Notes on an antibody Fv modelled against translation initiation factor IF-3

The target is translation initiation factor IF-3 from Pseudomonadota, possibly one domain of it; in bacteria this protein helps start translation on the small ribosomal subunit. The binder is an antibody Fv. Structures and outcomes alike were computed, not measured: each verdict on binding is a prediction drawn from a modelled interface.

Target sequence: MPNAEPPVCKIIDLGKLKYQSRKKASETRRKQKTFEVKEIKIRPNIDTHDYTVKMRAVARFLDEGDKVRITLRFRGREMAHQDLGMKLLEHVKRDSANIAKIESEPKLEGRQMMMILAPR
Starting binder, heavy then light chain: VH: QVQLVESGGGVVQPGRSLRLSCAASGFTFSDYAMHWVRQTPDRGLEWVAIIYDDGNLKFYADSVKGRFTISRDNYKNTLYLQMNSLRAEDTAVYFCARAMKVRGSKWLMEYWGQGTLVTVSS VL: DIQMTQSPSTLSASVGDRVTITCRASQSVSNYLAWYQQKPGKAPKLLIYKASNLHTGVPSRFSGSGSGTEFTLTISGLQPDDFVTYYCLQAYDTPTFGQGTKVEIK

Predicted complex (target, then binder):
């Protein structure tokens, strides 16, 4: 089999070497993905269709390695239904269990409830 | 060698049900999400459903939601598609496909079976 | 749903030609784009994933480029087996396929 490896001895152009070094550093920085926390907003009375759309987005973000903050905001009369919000976030937790770990459990803070999911 | 073999296709009347199976071999079935995709000459390729590794997370195309159920048996290395309330527009060749495991690619179909024909006609 | 439009629908070419197939998305799909080849009577075969990555076993004459809303598949040096149909797929959201491009021998 012919050896495809070229000779390693090369003429070095100092200007080209500096350019290649800067380019390699930039490429390394780009490849070193900064994982983000993506926010998904859900209403307490979300319907099945919109829930499915949100869960598809959650799954995609986790598959990419991002964390997901799920935020449930109460408006007016909805504050009387905090148990509904908790049940919804527990449902999200169950549906995502095999693709996510719970980094922050569901917690009410002011007028919103939130949780944070991290990739498994 | 990754192998996916669909079965269960046939001719059925509208409103009836049919269950498709996809036998998997040559890889660790329980490590992969799985898809169903269908194809007709006039509408081309249409994604139908995905089921995640352990079977708990599933998503469906709007055209089949409420009528079709994707499931899997990781012990038998078998993927299923239960098709209820079949319509003429469900006539297609149905493929099962293994999802990629590359980051961010779980919704891409990597390896496909050869397909099974479902014909829904009066 | 995100609509995927391929152009051309049919492409006539000769063995050895370089051809380009375009796929356009109705909204940005980032780089969640794959290309498939399908021979008559067979299942689709993955060629390119994540817009530009060559799948295992696919000849290097196939290449993909693009991001956002416009993507291309290039075949440099068409071979007899390449005169078949090609599909793009976006997987940014609910997966949707383009309508296909048939490459025919001139």
């Amino acid at each position: 089999m012919p050896n495809a490896e070229p000779p390693v001895c090369k003429i070095i152009d100092l200007g080209k070497l500096k350019y290649q070094s800067r380019k390699k550093a930039s490429e390394t920085r780009r490849k070193q993905k900064t994982f983000e926390v993506k926010e998904i907003k859900i209403r307490p009375n979300i319907d099945t269709h919109d829930y499915t759309v949100k869960m598809r987005a959650v799954a995609r973000f986790l598959d990419e390695g991002d964390k997901v903050r799920i935020t449930l905001r109460f408006r007016g009369r909805e504050m009387a239904h905090q148990d509904l919000g908790m049940k919804l976030l527990e449902h999200v937790k169950r549906d995502s269990a095999n693709i996510a770990k719970i980094e922050s459990e569901p917690k009410l803070e002011g007028r919103q409830m939130m949780m944070i999911l991290a990739p498994r | 060698q990754v192998q996916l073999v669909e079965s269960g296709g046939g001719v059925v009347q509208p409103g009836r049900s049919l269950r498709l199976s996809c036998a998997a071999s040559g890889f660790t079935f329980s490590d992969y999400a799985m898809h169903w995709v269908r194809q007709t000459p006039d509408r081309g390729l249409e994604w139908v459903a995905i089921i995640y590794d352990d079977g708990n997370l599933k998503f469906y195309a709007d055209s089949v939601k409420g009528r079709f159920t994707i499931s899997r048996d990781n012990y038998k290395n078998t993927l299923y598609l239960q098709m209820n309330s079949l319509r003429a527009e469900d006539t297609a060749v149905y493929f099962c496909a293994r999802a990629m495991k590359v980051r961010g690619s779980k919704w891409l179909m990597e390896y496909w079976g050869q397909g099974t024909l479902v014909t829904v006609s009066s | 749903d995100i609509q995927m439009t391929q152009s051309p629908s049919t492409l006539s070419a000769s063995v050895g030609d370089r051809v380009t197939i375009t796929c356009r998305a109705s909204q940005s799909v980032s780089n969640y784009l794959a290309w498939y080849q399908q021979k008559p009577g067979k299942a689709p075969k993955l060629l390119i994933y994540k817009a530009s990555n060559l799948h295992t076993g696919v000849p290097s004459r196939f290449s993909g480029s693009g991001s956002g809303t416009e993507f291309t598949l290039t075949i440099s040096g068409l071979q007899p087996d390449d005169f078949v149909t090609y599909y793009c797929l976006q997987a940014y959201d609910t997966p949707t396929f383009g309508q296909g491009t048939k490459v025919e021998i001139k």

Numbering is sequential along each chain. Binder residues carry the prefix H: or L:, and target residues carry none. The site combined a helical face (Thr52, Met55, Arg56, Ala59, Arg60, Asp63, Glu64, Asp95, Ala97) with loop residues (Lys33, Phe35, Gly65, Asn98, Ile99, Arg120). It was strongly charged, with basic and acidic groups side by side and a few nonpolar patches. Each design below was compared with the incumbent, the best design so far.

The first design paired H:Arg103 to Tyr with L:Tyr32 to Trp. Introduced into the binder, these edits gave a predicted affinity that was compromised, and the incumbent stayed. In heavy CDR3, H:Arg103 had lain against the target's Phe35 and Glu64; in light CDR1, L:Tyr32 had hydrogen-bonded to Glu64. The variant's pose was too uncertain to read new contacts. Losing a positive charge beside Glu64 may have hurt, but the two edits cannot be separated.

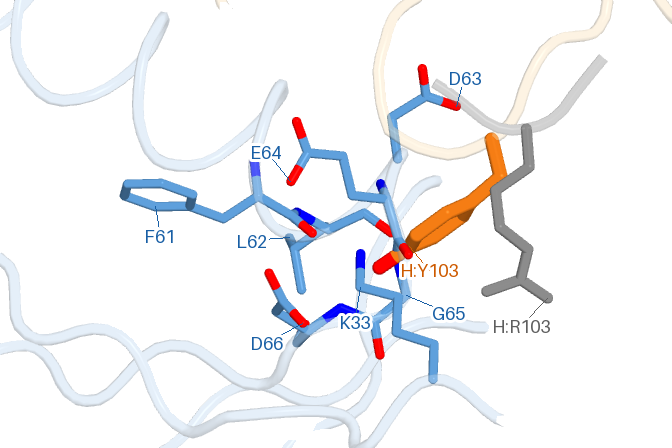
H:Arg103 to Tyr, laid onto the earlier design's pose, near target Asp63 and Glu64; old side chain gray, new one orange, target residues blue. The close-ups each come from a single predicted structure, whose polar contacts are dashed; the discussion ignores those that don't recur across predictions.

It was the H:Arg103 to Trp, H:Gly104 to Pro variant whose binding was assessed next, and that binding was predicted to be weaker than the incumbent's, which was kept. H:Gly104 had made backbone hydrogen bonds to the target's Asp63. No trustworthy pose emerged, but proline lacks the backbone N-H of other residues, which possibly disturbed that pairing. The loss of arginine may also have contributed.

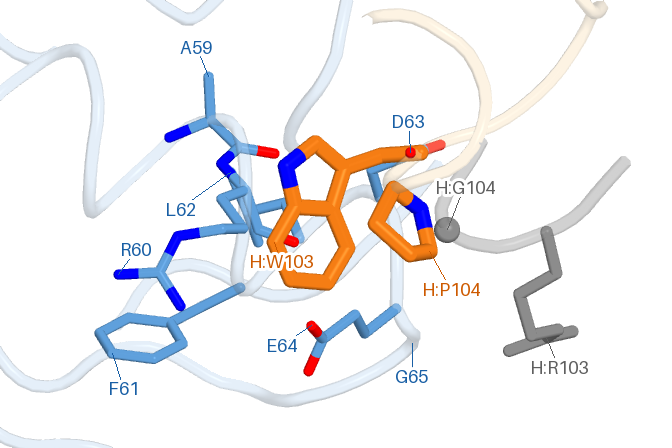
H:Arg103 to Trp and H:Gly104 to Pro, laid onto the earlier design's pose, near target Asp63 and Glu64.

With H:Asp54 to Glu and H:Phe59 to Leu, both in heavy CDR2, binding was predicted to weaken, so the incumbent remained. H:Asp54 had hydrogen-bonded to the target's Asn98, and H:Phe59 had covered Thr52, Met55 and Arg56. The new contacts could not be placed reliably. Leucine is smaller than phenylalanine and not aromatic, so it perhaps covered that patch less well, though the longer acid could equally be to blame.

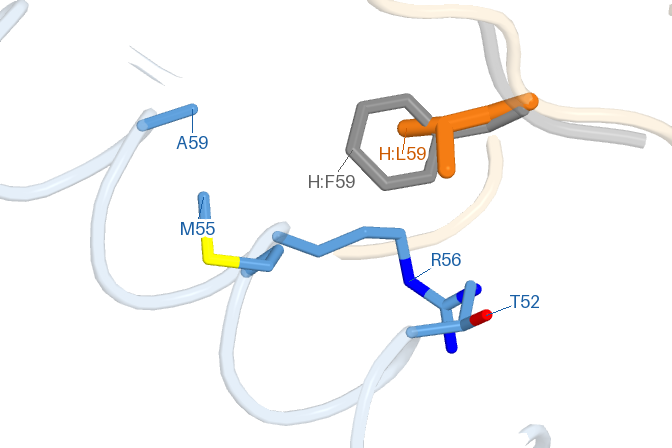
H:Phe59 to Leu, near target Thr52, Met55, Arg56 and Ala59.

Introducing H:Arg103 to Lys and L:Tyr32 to Val into the binder kept its predicted affinity for the target about level; the edits were not carried forward. H:Lys103 still lay against the target's Glu64 but no longer reached Phe35, while L:Val32 made no lasting contact. Keeping a positive charge beside Glu64 may have offset the lost tyrosine contact.

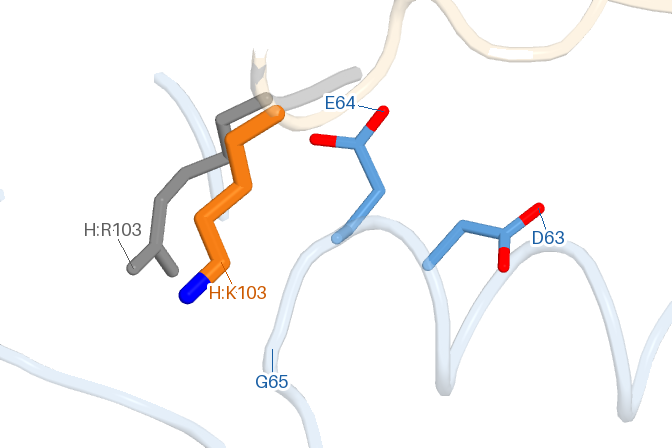
H:Arg103 to Lys, with the old binder laid onto the new pose, near target Asp63, Glu64 and Gly65.

Introduced into the binder alone, H:Ser105 to Lys gave a predicted affinity that was compromised, and the incumbent stood. This heavy CDR3 serine had made a backbone hydrogen bond to the target's Asp63. The lysine could not be positioned with confidence. Its charge should suit Asp63, so its greater bulk is the likelier problem.

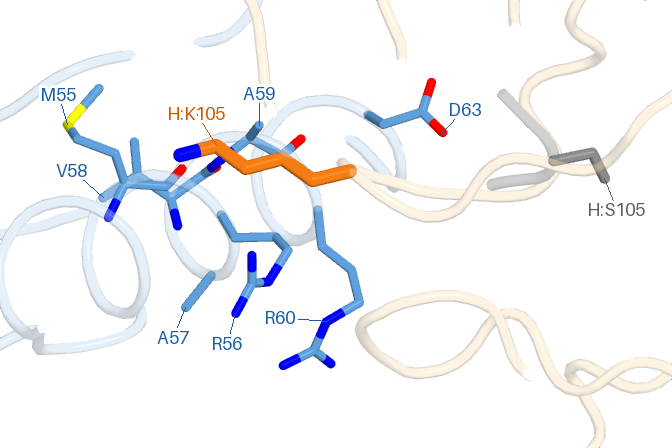
H:Ser105 to Lys, laid onto the earlier design's pose, near target Arg56, Arg60 and Asp63.

It was the H:Asp54 to Lys, L:Thr94 to Pro variant whose binding was assessed next, and that binding was predicted to be stronger than the incumbent's. Both edits were carried forward. H:Lys54 kept its packing on the target's Asn98 but not the hydrogen bond, and L:Pro94, in light CDR3, lost the hydrogen bond to Arg56. H:Lys106 newly packed against Asp63. These contacts do not clearly explain the gain, nor show which edit brought it.

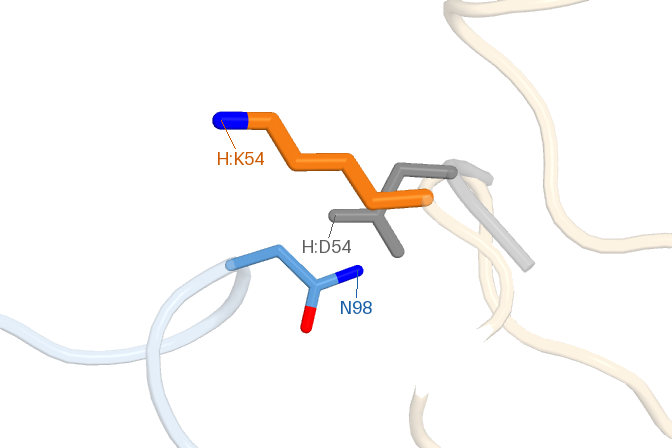
H:Asp54 to Lys, near target Asn98.

With H:Tyr52 to Glu and L:Asp93 to Glu, binding was predicted to weaken greatly, and the incumbent was retained. H:Tyr52 had packed on the target's Ile99, while L:Asp93 had formed a salt bridge with Arg56. The variant's arrangement was unclear. An acid is a poor partner for nonpolar Ile99, which may account for part of the loss; the light-chain edit preserved the charge but lengthened the side chain.

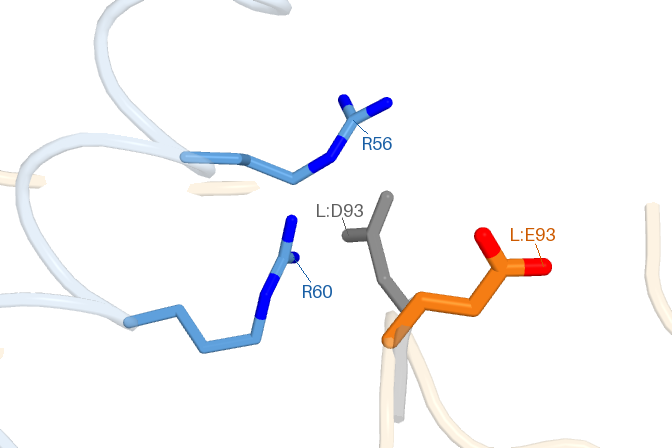
L:Asp93 to Glu, laid onto the earlier design's pose, near target Arg56 and Arg60.

Introducing H:Asp31 to Ser and H:Asn56 to Leu into the binder raised its predicted affinity for the target by a wide margin, and this became the incumbent. Residue H:31, in heavy CDR1, had no steady contact before or after. H:Asn56 had only grazed the target; H:Leu56 packed on Asn98 and made a backbone hydrogen bond to it. H:Tyr52 and H:Lys54 also gained contacts with Asn98, although L:Tyr32 lost its packing on Glu64. The closer fit around Asn98 probably helped, but the edits were not tested apart.

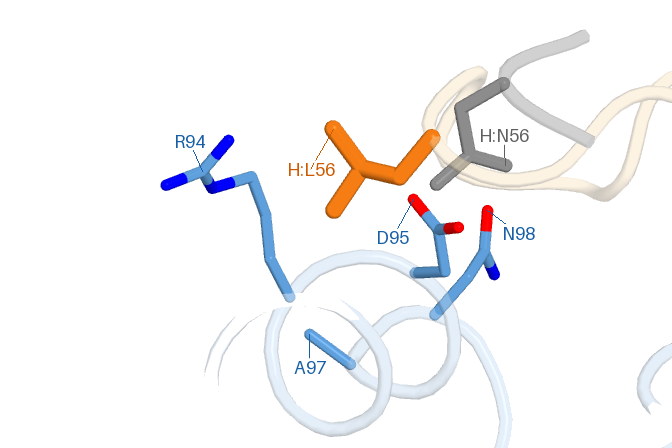
H:Asn56 to Leu, near target Arg94, Asp95, Ala97 and Asn98.

Introduced into the binder, L:Tyr32 to Phe and L:Tyr92 to Phe gave a predicted affinity that was compromised, so neither was kept. L:Phe32 packed on the target's Arg60 and Glu64 but lost the hydrogen bond to Glu64. L:Phe92 kept its packing and backbone hydrogen bond to Arg60. The missing hydroxyl at L:32 is a plausible cause, though the pairing leaves doubt.

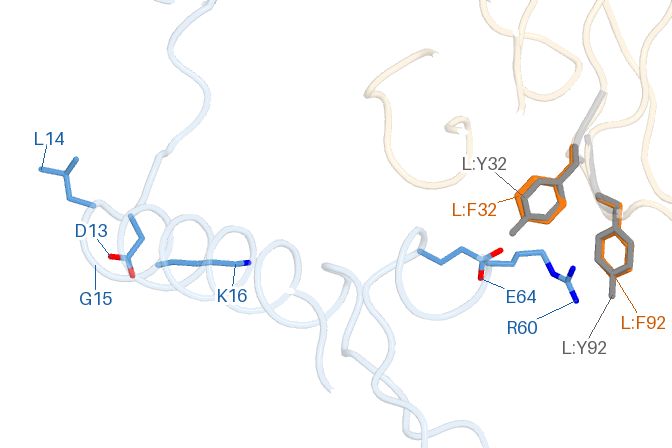
L:Tyr92 to Phe and L:Tyr32 to Phe, near target Arg60 and Glu64.

It was the H:Leu56 to Glu variant whose binding was assessed next, and that binding was predicted to be far weaker than the incumbent's, which stayed in place. The glutamate merely brushed the target's Asn98, and contacts there from H:Tyr52, H:Asp53 and H:Lys54 disappeared too. Swapping a nonpolar side chain for a charged one probably disrupted the packing.

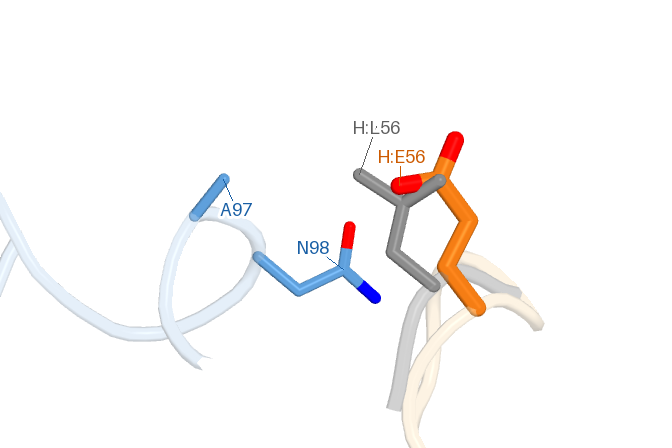
H:Leu56 to Glu, near target Ala97 and Asn98.

With H:Gly55 to Tyr and L:Ser30 to Gly, binding was predicted to weaken greatly, and the incumbent was unchanged. H:Gly55 had made a backbone hydrogen bond to the target's Asn98; L:Ser30 had no steady contact. The resulting pose was unreliable, but a large ring where there had been no side chain may have crowded the loop.

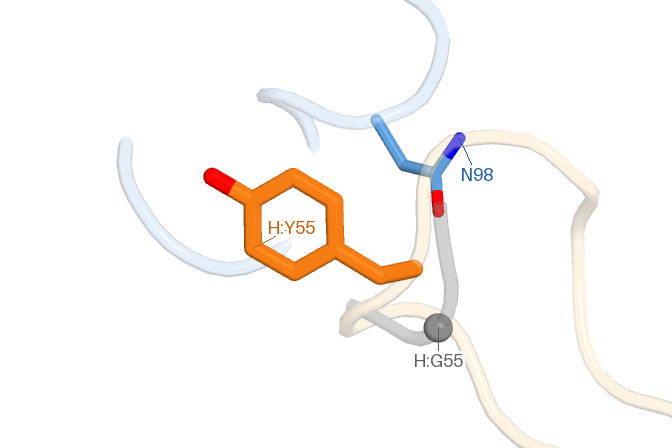
H:Gly55 to Tyr, laid onto the earlier design's pose, near target Asn98.

Introducing H:Trp107 to Met into the binder raised its predicted affinity for the target, and the edit was carried forward. The heavy CDR3 tryptophan had packed on the target's Arg56, whereas the methionine made no steady contact. The contacts therefore do not explain the improvement.

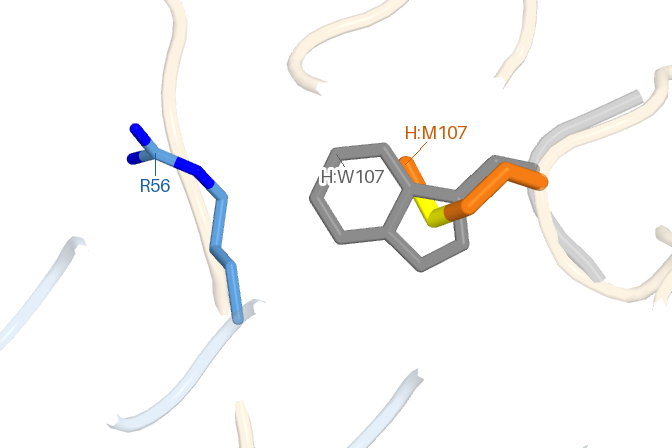
H:Trp107 to Met, near target Arg56.

Introduced into the binder, H:Lys54 to Thr gave a predicted affinity that was severely compromised, and the lysine stayed. H:Thr54 still packed on and hydrogen-bonded to the target's Asn98, but the backbone hydrogen bond was gone. So were H:Asp53's hydrogen bond and H:Leu56's packing there, and L:Tyr92's hydrogen bond to Arg60. Lysine had sat near Arg120, yet removing that like charge brought no benefit; the shorter side chain perhaps supported the loop less well.

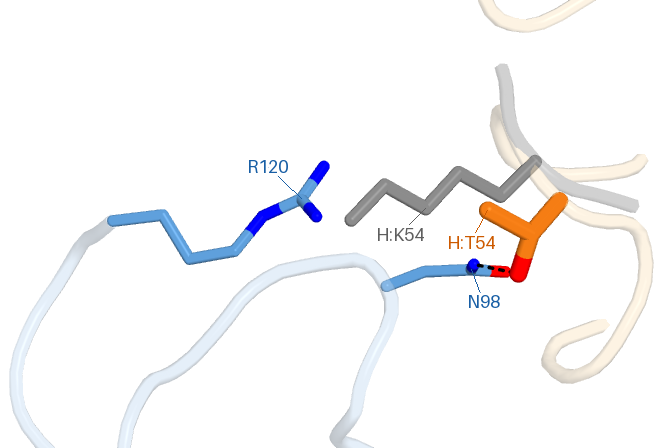
H:Lys54 to Thr, near target Asn98 and Arg120.

It was the L:Lys50 to Val variant whose binding was assessed next, and that binding was predicted to be weaker than the incumbent's, which was kept. In light CDR2, L:Lys50 had formed a salt bridge with the target's Glu64, which uncharged valine could not replace. L:Tyr92 also lost its hydrogen bond to Arg60.

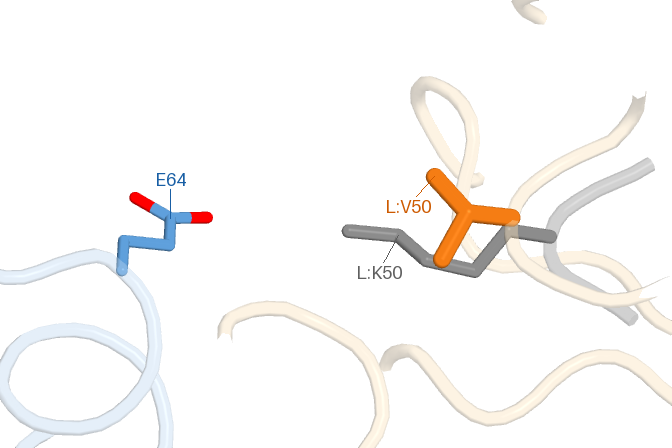
L:Lys50 to Val, near target Glu64.

With H:Gly104 to Asp, binding was predicted to weaken greatly, and the incumbent held. The aspartate gained a salt bridge with the target's Lys33 and kept a backbone hydrogen bond to Asp63, but the backbone-to-backbone one was lost, as was L:Lys50's salt bridge with Glu64. Repulsion between the new acid and nearby Glu64 probably outweighed the gain.

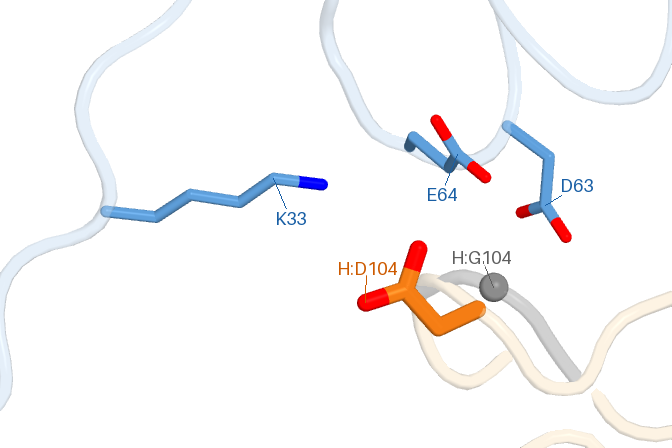
H:Gly104 to Asp, near target Lys33, Asp63 and Glu64.

The best design overall was therefore the one carrying H:Asp31 to Ser, H:Asp54 to Lys, H:Asn56 to Leu, H:Trp107 to Met and L:Thr94 to Pro, with predicted binding far stronger than the start.

Final binder, heavy then light chain: VH: QVQLVESGGGVVQPGRSLRLSCAASGFTFSSYAMHWVRQTPDRGLEWVAIIYDKGLLKFYADSVKGRFTISRDNYKNTLYLQMNSLRAEDTAVYFCARAMKVRGSKMLMEYWGQGTLVTVSS VL: DIQMTQSPSTLSASVGDRVTITCRASQSVSNYLAWYQQKPGKAPKLLIYKASNLHTGVPSRFSGSGSGTEFTLTISGLQPDDFVTYYCLQAYDPPTFGQGTKVEIK

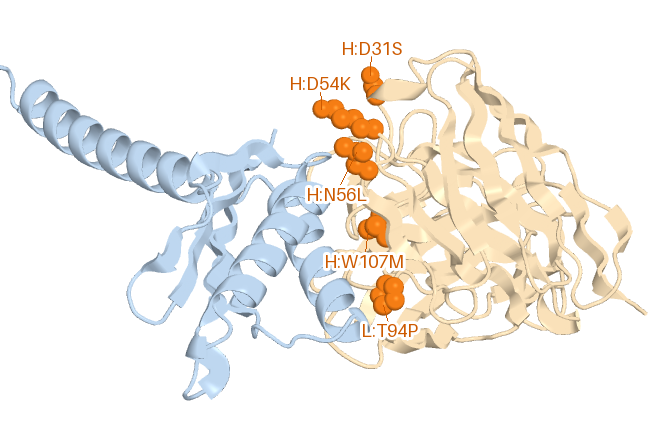
The whole final complex, target pale blue and binder pale orange, with side chains that differ from the start as orange spheres.

For this target, the predictions favored a close-fitting heavy CDR2 around Asn98 and Ile99: lysine at H:54 over threonine, a nonpolar leucine at H:56 over glutamate, and probably the original glycine at H:55 and tyrosine at H:52. Phenylalanine at H:59 also seemed worth keeping, though its replacement was tested only in a pair. Near the acidic Asp63 and Glu64, they favored lysine at L:50 and small residues at H:104 and H:105, with no added acid at H:104. A positive side chain at H:103 looked suitable, since lysine held level where tyrosine and tryptophan, in pairs, did not. Tyrosine at L:32 was less certain: phenylalanine came with a loss, but valine was tolerated beside H:Lys103. Aspartate at L:93 suited Arg56, though its replacement was never isolated. Methionine at H:107 was favored for reasons the contacts do not reveal.